Engineer: The target is hemerythrin, with this sequence: MGKHAIPEPYKWNDSFQVFYDSIDKQHQGLFDGVFAVEKAPGDGGKLAALVKIVGDHFSAEEAMMTAKNYPAFSDHKAKHDEFLGTIKGLSAPVDGKTVDFAKDWLVNHIKEIDFGYKGKL

The starting nanobody, numbered sequentially along its chain, is: QVQLVETGGGLVQPGGSLKLSCAASGSLFRFFRLGWYRQAPGKQRELVATMGANGKTKSEDSVKGRFTISRDNAKNTVYLQMNSLKPEDTAVYYCNAQDIANGSDQYWGQGTQVTVSS

Modelled complex:
Amino acid sequence: MGKHAIPEPYKWNDSFQVFYDSIDKQHQGLFDGVFAVEKAPGDGGKLAALVKIVGDHFSAEEAMMTAKNYPAFSDHKAKHDEFLGTIKGLSAPVDGKTVDFAKDWLVNHIKEIDFGYKGKL
Amino acid sequence: QVQLVETGGGLVQPGGSLKLSCAASGSLFRFFRLGWYRQAPGKQRELVATMGANGKTKSEDSVKGRFTISRDNAKNTVYLQMNSLKPEDTAVYYCNAQDIANGSDQYWGQGTQVTVSS
């Protein structure tokens, strides 16, 4: 359980802004992807789509970090790799506690880790 | 809430082996970063080995090649296989679990005593 409140309904809002248009839009897509799995936990297609958009987002974010030689890139990527590897191991149906964990990870990753790159990419 | 219970400690001669087990409560075990720590009398608790939620392992140099961390997600259990034990391995061994979400809670077991007597 992380230290930031999980929004209800689960949706991106301005408190999650990192102020890079592409990243903020990608984050909105991640919230939508997790919510889609919550609404249809037996749908393997929605789970596969979530895994793909998470992977694509991490790659894009990491590319921005490497382009600017962001000092905490290696630590940041390690957190990405751990989460992505974990969700690649999931199968539908996705239970509610697993959905809650994914919600918690995303909220806290943005506010505790992504906020570190504000103004530096 | 996660509870951790270690078992498998005991008295063993130098060169011997033990396998520690740590059973975890809860359904989210697969999403925890897992670790074994140890604390000898009068010393600070030190990391022995870790396993990430993605299955990647790391062991401290002093135990590398002798200790192996493993997990069984179906049994909600993490293990530490300890081989070629030395008197300096004598300590209370603690299981640790950490939620991989940033700002996450850590959970600790009560510990199990390992004594390696010459």

Analyst: All structures and binding effects here are computed estimates that experiments would have to confirm.

Engineer: Binder Leu28, in CDR1, rests on target Lys97 and Phe101, and Asn54, in CDR2, on target Glu82 and Gly85. If L28N/N54D were made, would binding suffer?

Analyst: No, predicted binding improves, and this becomes the parent sequence. Asn28 only grazes Lys97. Asp54 keeps the old contacts and hydrogen-bonds to target Thr86 through backbone, while binder Ala101 gains a backbone hydrogen bond to target Asn108. Those bonds may outweigh placing Asp54 near the like-charged Glu82.

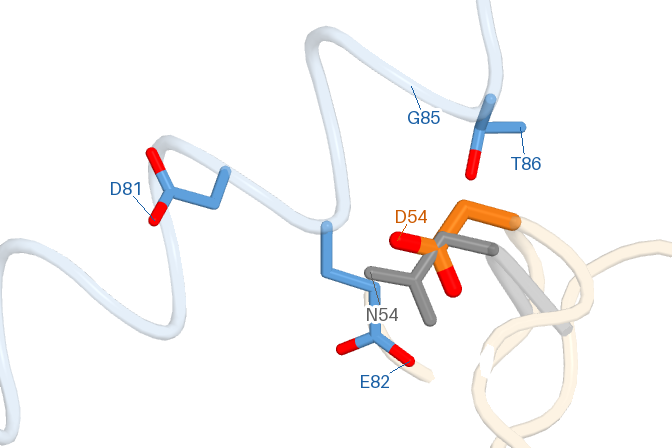
N54D beside target Asp81, Glu82, Gly85 and Thr86, with the old side chain gray, the new one orange and target residues blue. The close-ups each come from a single predicted structure, whose polar contacts are dashed; some don't hold up in repeat predictions, and the text doesn't count them.

Engineer: Binder Phe31, in CDR1, lies against target Thr86, Thr98 and Phe101. Binder Ala101, in CDR3, contacts target Phe101, Asp104, Trp105 and Asn108. Give me a call on F31R/A101V: keep, cut, or indifferent?

Analyst: Cut; predicted binding is far worse, with no reliable pose. Arginine puts charge on a largely nonpolar patch, and valine may crowd alanine's space. Either could be responsible.

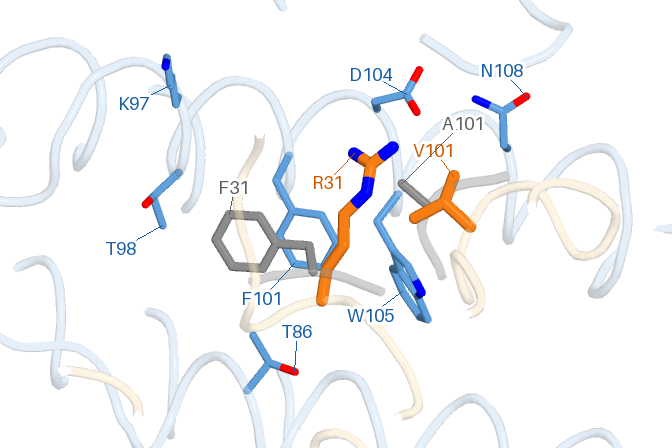
F31R/A101V near target Thr86, Thr98, Phe101 and Trp105.

Engineer: What would you expect from F31R/D54P, changing that same ring and the aspartate beside target Glu82, Gly85 and Thr86?

Analyst: Expect much weaker binding, with no dependable placement. Arg31 recurs, which casts suspicion on it, but proline also restricts the backbone and could disturb the bond to Thr86.

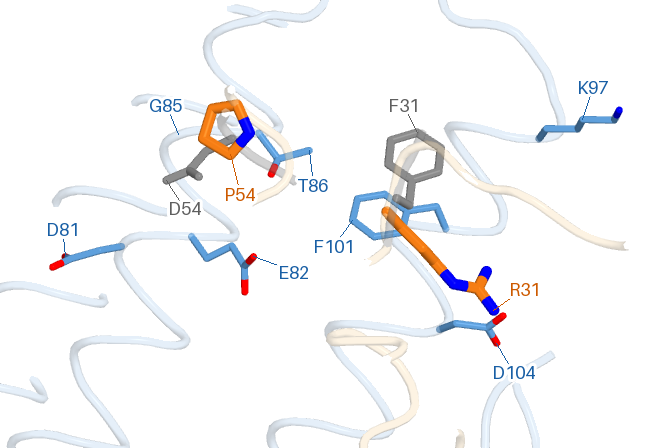
F31R/D54P overlaid on the parent pose, near target Glu82, Thr86 and Phe101.

Engineer: Binder Ser104, in CDR3, just brushes target Lys3, while Phe31 covers the patch around target Phe101. Is complex formation favoured or disfavoured by F31Q/S104D?

Analyst: Strongly disfavoured in the prediction, and the pose is uncertain. Since the serine touches so little, swapping the ring for a polar amide seems the likelier cause.

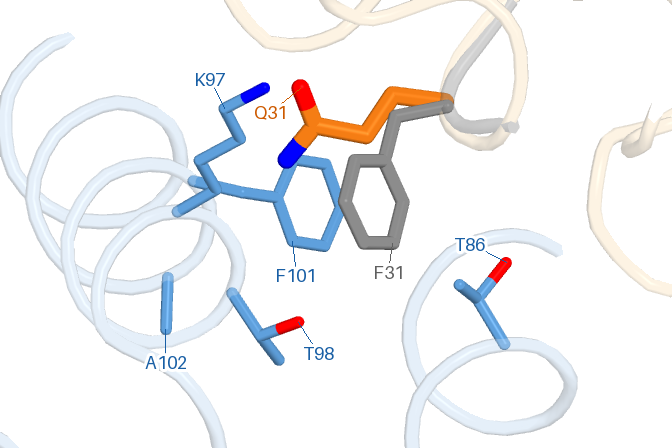
F31Q overlaid on the parent pose, near target Thr86, Thr98 and Phe101.

Engineer: Binder Ile100, in CDR3, sits against target Glu82 and Phe101, with a backbone hydrogen bond to Trp105. Phe31 shares that Phe101 contact. Would F31I/I100W hurt binding?

Analyst: Yes, predicted binding suffers badly, and no convincing complex emerges. Both positions stay hydrophobic, so shape probably matters: isoleucine lacks a flat face, and tryptophan may be too bulky.

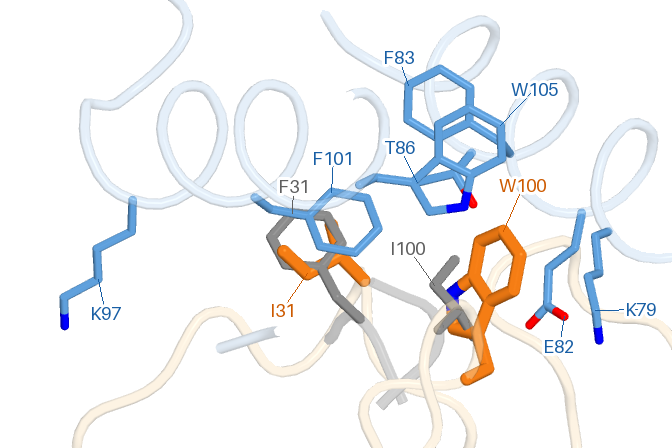
F31I/I100W near target Glu82, Thr86, Phe101 and Trp105.

Engineer: Binder Arg33, in CDR1, forms a salt bridge with target Glu82, which Asp54 also touches. Keep, cut, or indifferent on R33T/D54N?

Analyst: Cut; modelled binding falls sharply, without a trustworthy pose. The starting design accommodates Asn54, so I suspect mainly the loss of arginine's reach and positive charge.

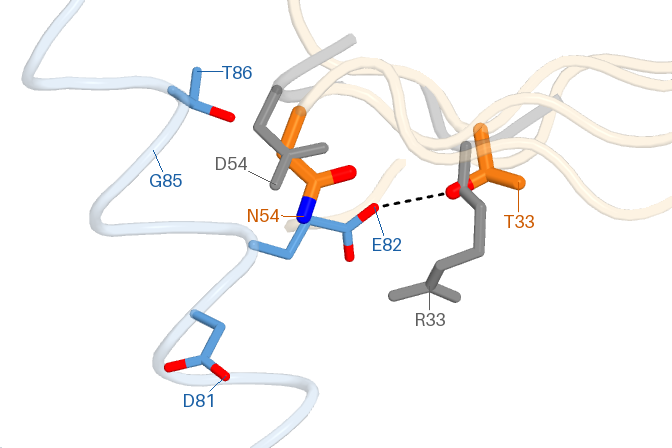
R33T/D54N near target Asp81, Glu82, Gly85 and Thr86.

Engineer: What would you expect from R33N/A101L, replacing Glu82's salt-bridge partner and the alanine tucked against target Phe101, Asp104 and Trp105?

Analyst: Expect far weaker binding; the nanobody has no clear placement. Asparagine cannot supply the charge, and leucine may overfill a tight spot. Their effects cannot be separated here.

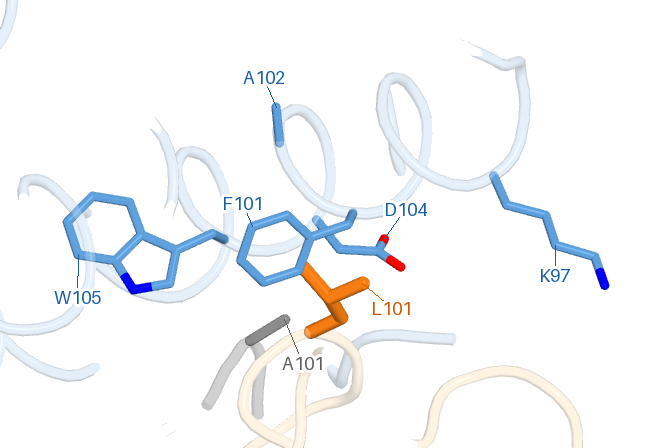
A101L overlaid on the parent pose, near target Phe101, Asp104 and Trp105.

Engineer: F31Q/R33A changes both the ring on target Phe101 and the arginine paired with target Glu82. Is the complex favoured or disfavoured?

Analyst: Heavily disfavoured, by prediction, with no credible pose. Removing aromatic packing and a salt bridge together plausibly leaves CDR1 little to hold.

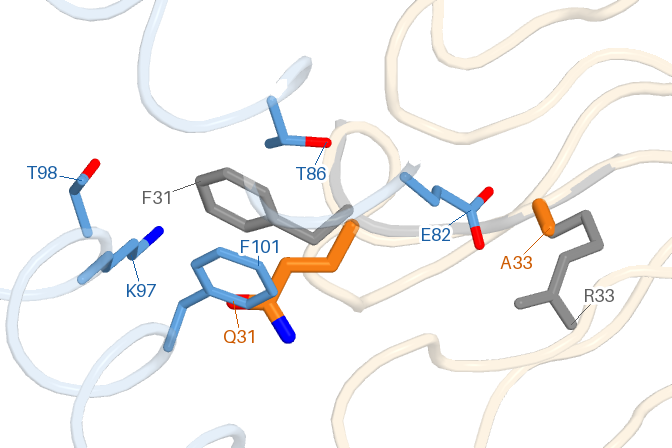
F31Q/R33A overlaid on the parent pose, near target Glu82, Thr86 and Phe101.

Engineer: Binder Ser27, in CDR1, has no persistent target contact, and Ser104 only skims target Lys3. If S27D/S104T were made, would binding suffer?

Analyst: No, it is predicted to improve, and both substitutions enter the parent sequence. Asp27 lies against target Lys97 and forms a salt bridge with it, while Thr104 meets target Met1. Either new contact could help, and neither requires replacing a central residue.

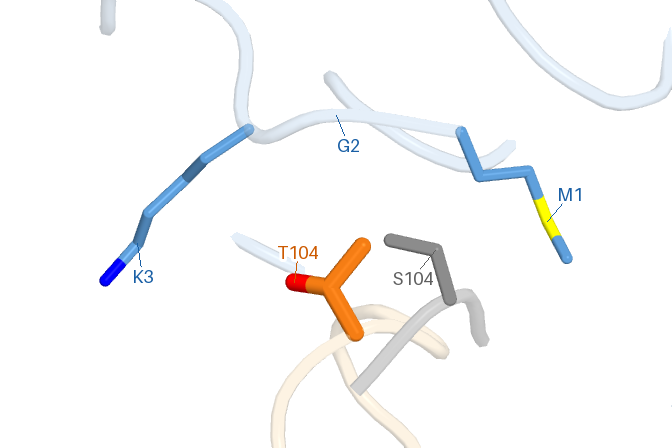
S104T near target Met1, Gly2 and Lys3.

Engineer: Binder Arg30, in CDR1, lightly touches target Leu90, and Asp54 still sits by Glu82, Gly85 and Thr86. What is your call on R30M/D54L?

Analyst: Cut; computed binding is far worse and the pose unresolved. Leucine may suit that polar surface poorly. Arg30's faint contact explains little, though its charge could matter.

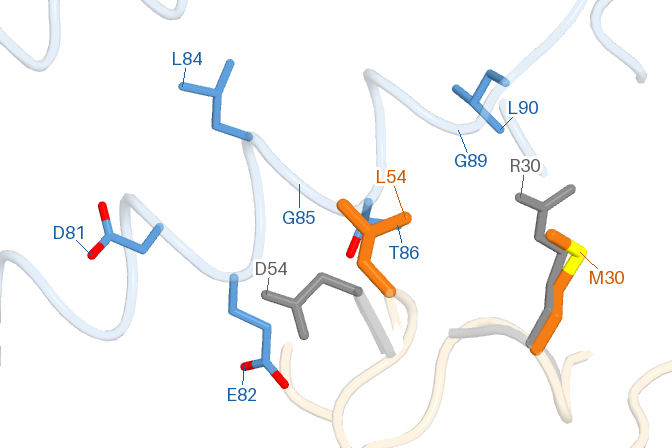
R30M/D54L overlaid on the parent pose, near target Glu82, Thr86 and Leu90.

Engineer: Binder Asn102, in CDR3, grazes target Lys3 and Asn108, while Arg33 pairs with Glu82. What would you expect from R33N/N102Q?

Analyst: Expect much weaker binding. Asn33 hydrogen-bonds to Glu82, and Gln102 to target Asp104. However, binder Ala53 loses its backbone hydrogen bond to Glu82, and Asp54 loses contact with it too. A neutral hydrogen bond apparently cannot replace a salt bridge that may also hold CDR2 in position.

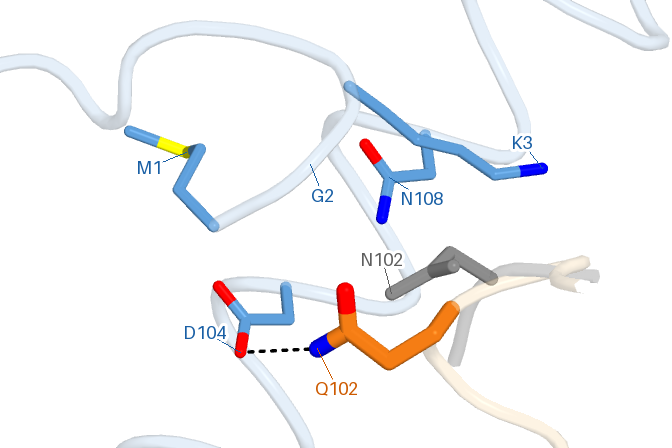
N102Q near target Lys3, Asp104 and Asn108.

Engineer: Binder Thr104 rests on target Met1, and Phe31 on Thr86, Thr98 and Phe101. Does F31Y/T104W favour or disfavour the complex?

Analyst: It is predicted to disfavour it, though less severely than the other Phe31 variants so far. Tyr31 keeps all three contacts and adds a hydrogen bond to Thr98, while Trp104 lies on target Lys79 instead of Met1. The retained ring may limit the damage, but the contacts don't explain the decline.

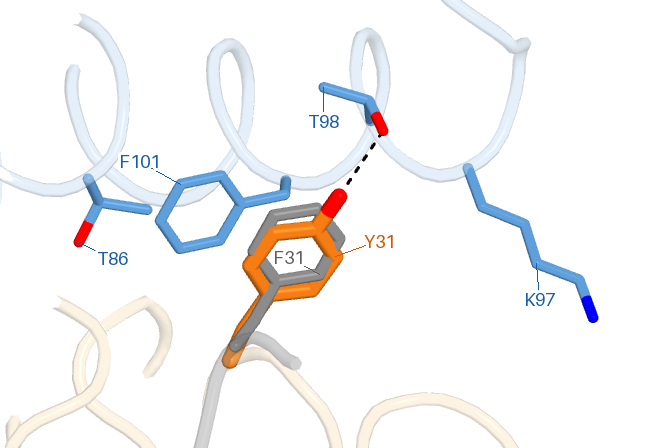
F31Y near target Thr86, Lys97, Thr98 and Phe101.

Engineer: Would binding suffer with R33N/T104V, changing the residues that meet target Glu82 and Met1, respectively?

Analyst: Yes, severely in the prediction, which finds no reliable pose. Valine is about threonine's size, and every variant lacking Arg33 fares badly, so the missing salt bridge is the stronger suspect.

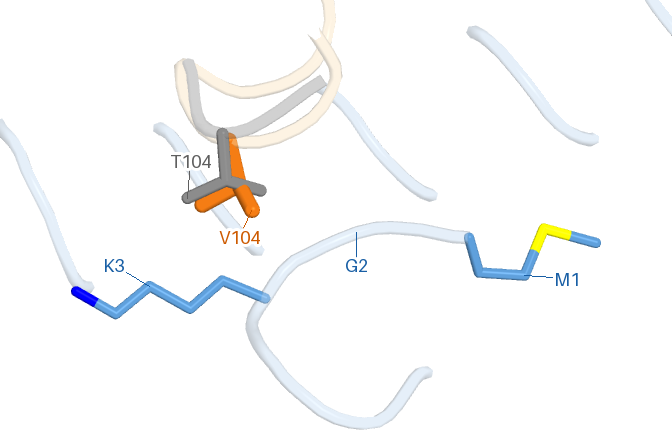
T104V near target Met1, Gly2 and Lys3.

Engineer: Binder Asp27 pairs with target Lys97, and Asp54 sits close to the negative Glu82. Keep, cut, or indifferent on D27W/D54K?

Analyst: Cut; predicted binding drops steeply, leaving the placement uncertain. Tryptophan cannot form the salt bridge. Lysine would seem to complement Glu82, but its length, or its charge near binder Arg33, may count against it.

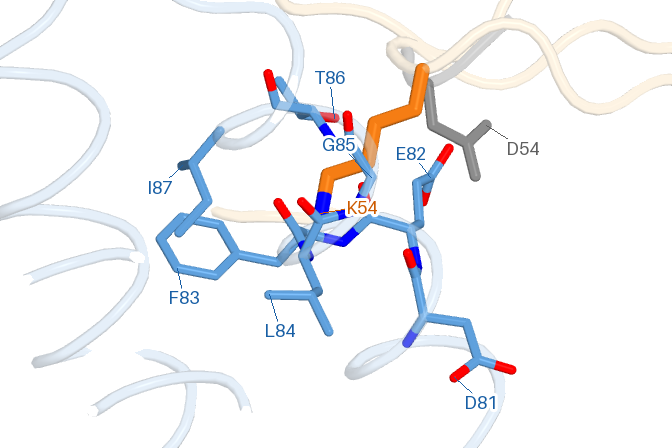
D54K overlaid on the parent pose, near target Asp81, Glu82, Gly85 and Thr86.

Engineer: Neither binder Asn28 nor Gly103, in CDR3, holds a lasting target contact at this point. What would you expect from N28D/G103E?

Analyst: Expect stronger binding, probably; this becomes the parent sequence. Glu103 forms a salt bridge with target Lys79, and Asp28 settles against Lys97 as Asp27 stops packing there. Binder Ala53 also gains packing on Glu82. Matching acids to lysines at both edges is a plausible reason, though neither substitution is isolated.

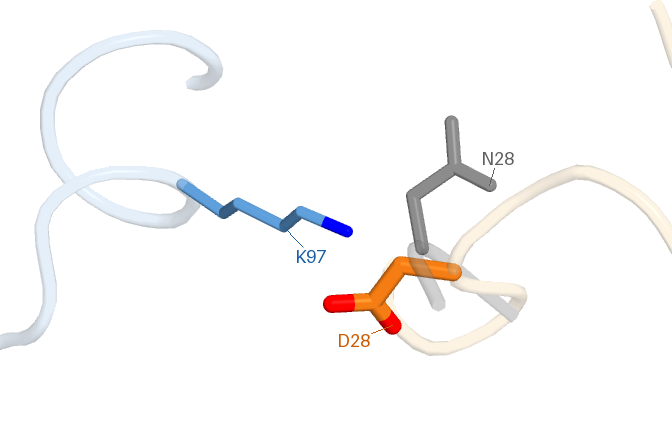
N28D beside target Lys97.

Engineer: Binder Ala53, in CDR2, touches Glu82 and bonds to it through backbone, while Phe31 spans Thr86, Thr98 and Phe101. Is the complex favoured or disfavoured by F31L/A53L?

Analyst: Strongly disfavoured, according to the prediction. Leu31 retains only Phe101. Leu53 keeps the Glu82 hydrogen bond and reaches Thr86 and Phe101, but Asp54 loses its bond to Thr86. Binder Asn102 picks up target Gly2. Two leucines apparently fit less well than a ring and a small neighbour.

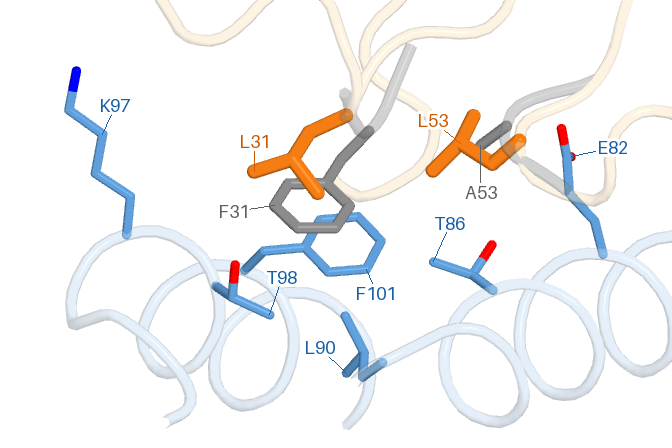
F31L/A53L near target Glu82, Thr86, Thr98 and Phe101.

Engineer: Binder Asn102 now rests on target Lys3, and Phe31 has its usual three partners. If F31I/N102G were made, would binding suffer?

Analyst: Yes, predicted binding is far worse. Ile31 touches only Phe101, Gly102 barely reaches target Gly2 and Asn108, and binder Asp99 comes near the like-charged target Asp104. Thinner packing, a looser loop and repulsion could all contribute.

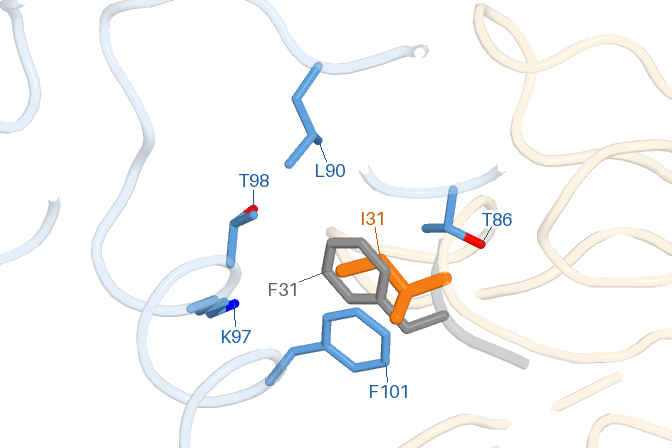
F31I near target Thr86, Thr98 and Phe101.

Engineer: Which design comes out best overall?

Analyst: The one carrying S27D/L28D/N54D/G103E/S104T relative to the start. It is predicted to bind far better than the starting design, with a confidently modelled interface. Its sequence is: QVQLVETGGGLVQPGGSLKLSCAASGDDFRFFRLGWYRQAPGKQRELVATMGADGKTKSEDSVKGRFTISRDNAKNTVYLQMNSLKPEDTAVYYCNAQDIANETDQYWGQGTQVTVSS

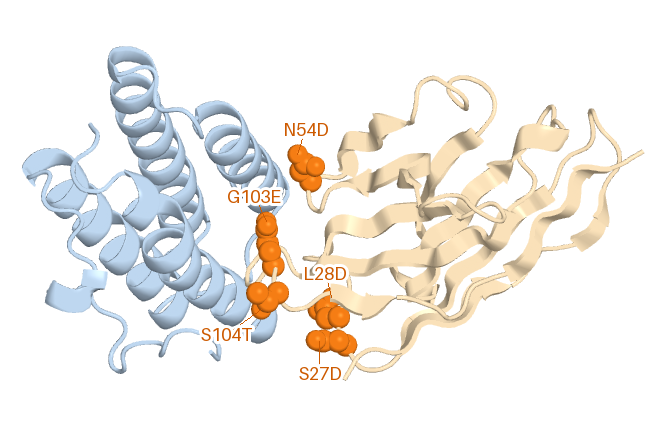
The whole final complex, with the target pale blue, the binder pale orange and side chains that differ from the start as orange spheres.

Engineer: What does this target want from a binder?

Analyst: The predictions favour a preserved centre with complementary charges around it. Binder position 31 appears to need an aromatic ring spanning target Thr86, Thr98 and Phe101, with phenylalanine the best supported. Position 33 appears to need arginine's long, positive side chain for target Glu82. Beside it, small Ala53 and compact, polar Asp54 allow backbone hydrogen bonds to Glu82 and Thr86. In CDR3, Ile100 and small Ala101 fit against target Phe101 and Trp105, and Asn102 rests on Lys3.

At the edges, the predictions favour acids near the target's lysines: Asp27 or Asp28 by Lys97, and Glu103 by Lys79. Binder Arg30 also merits keeping, since in the final model it forms a salt bridge with target Asp95 and a hydrogen bond to Thr98.

They argue against nonaromatic residues at 31, short neutral ones at 33, and added bulk at 53, 54, 100 or 101. The warning on bulk is the least certain, because each of those substitutions comes paired with another that could explain the loss.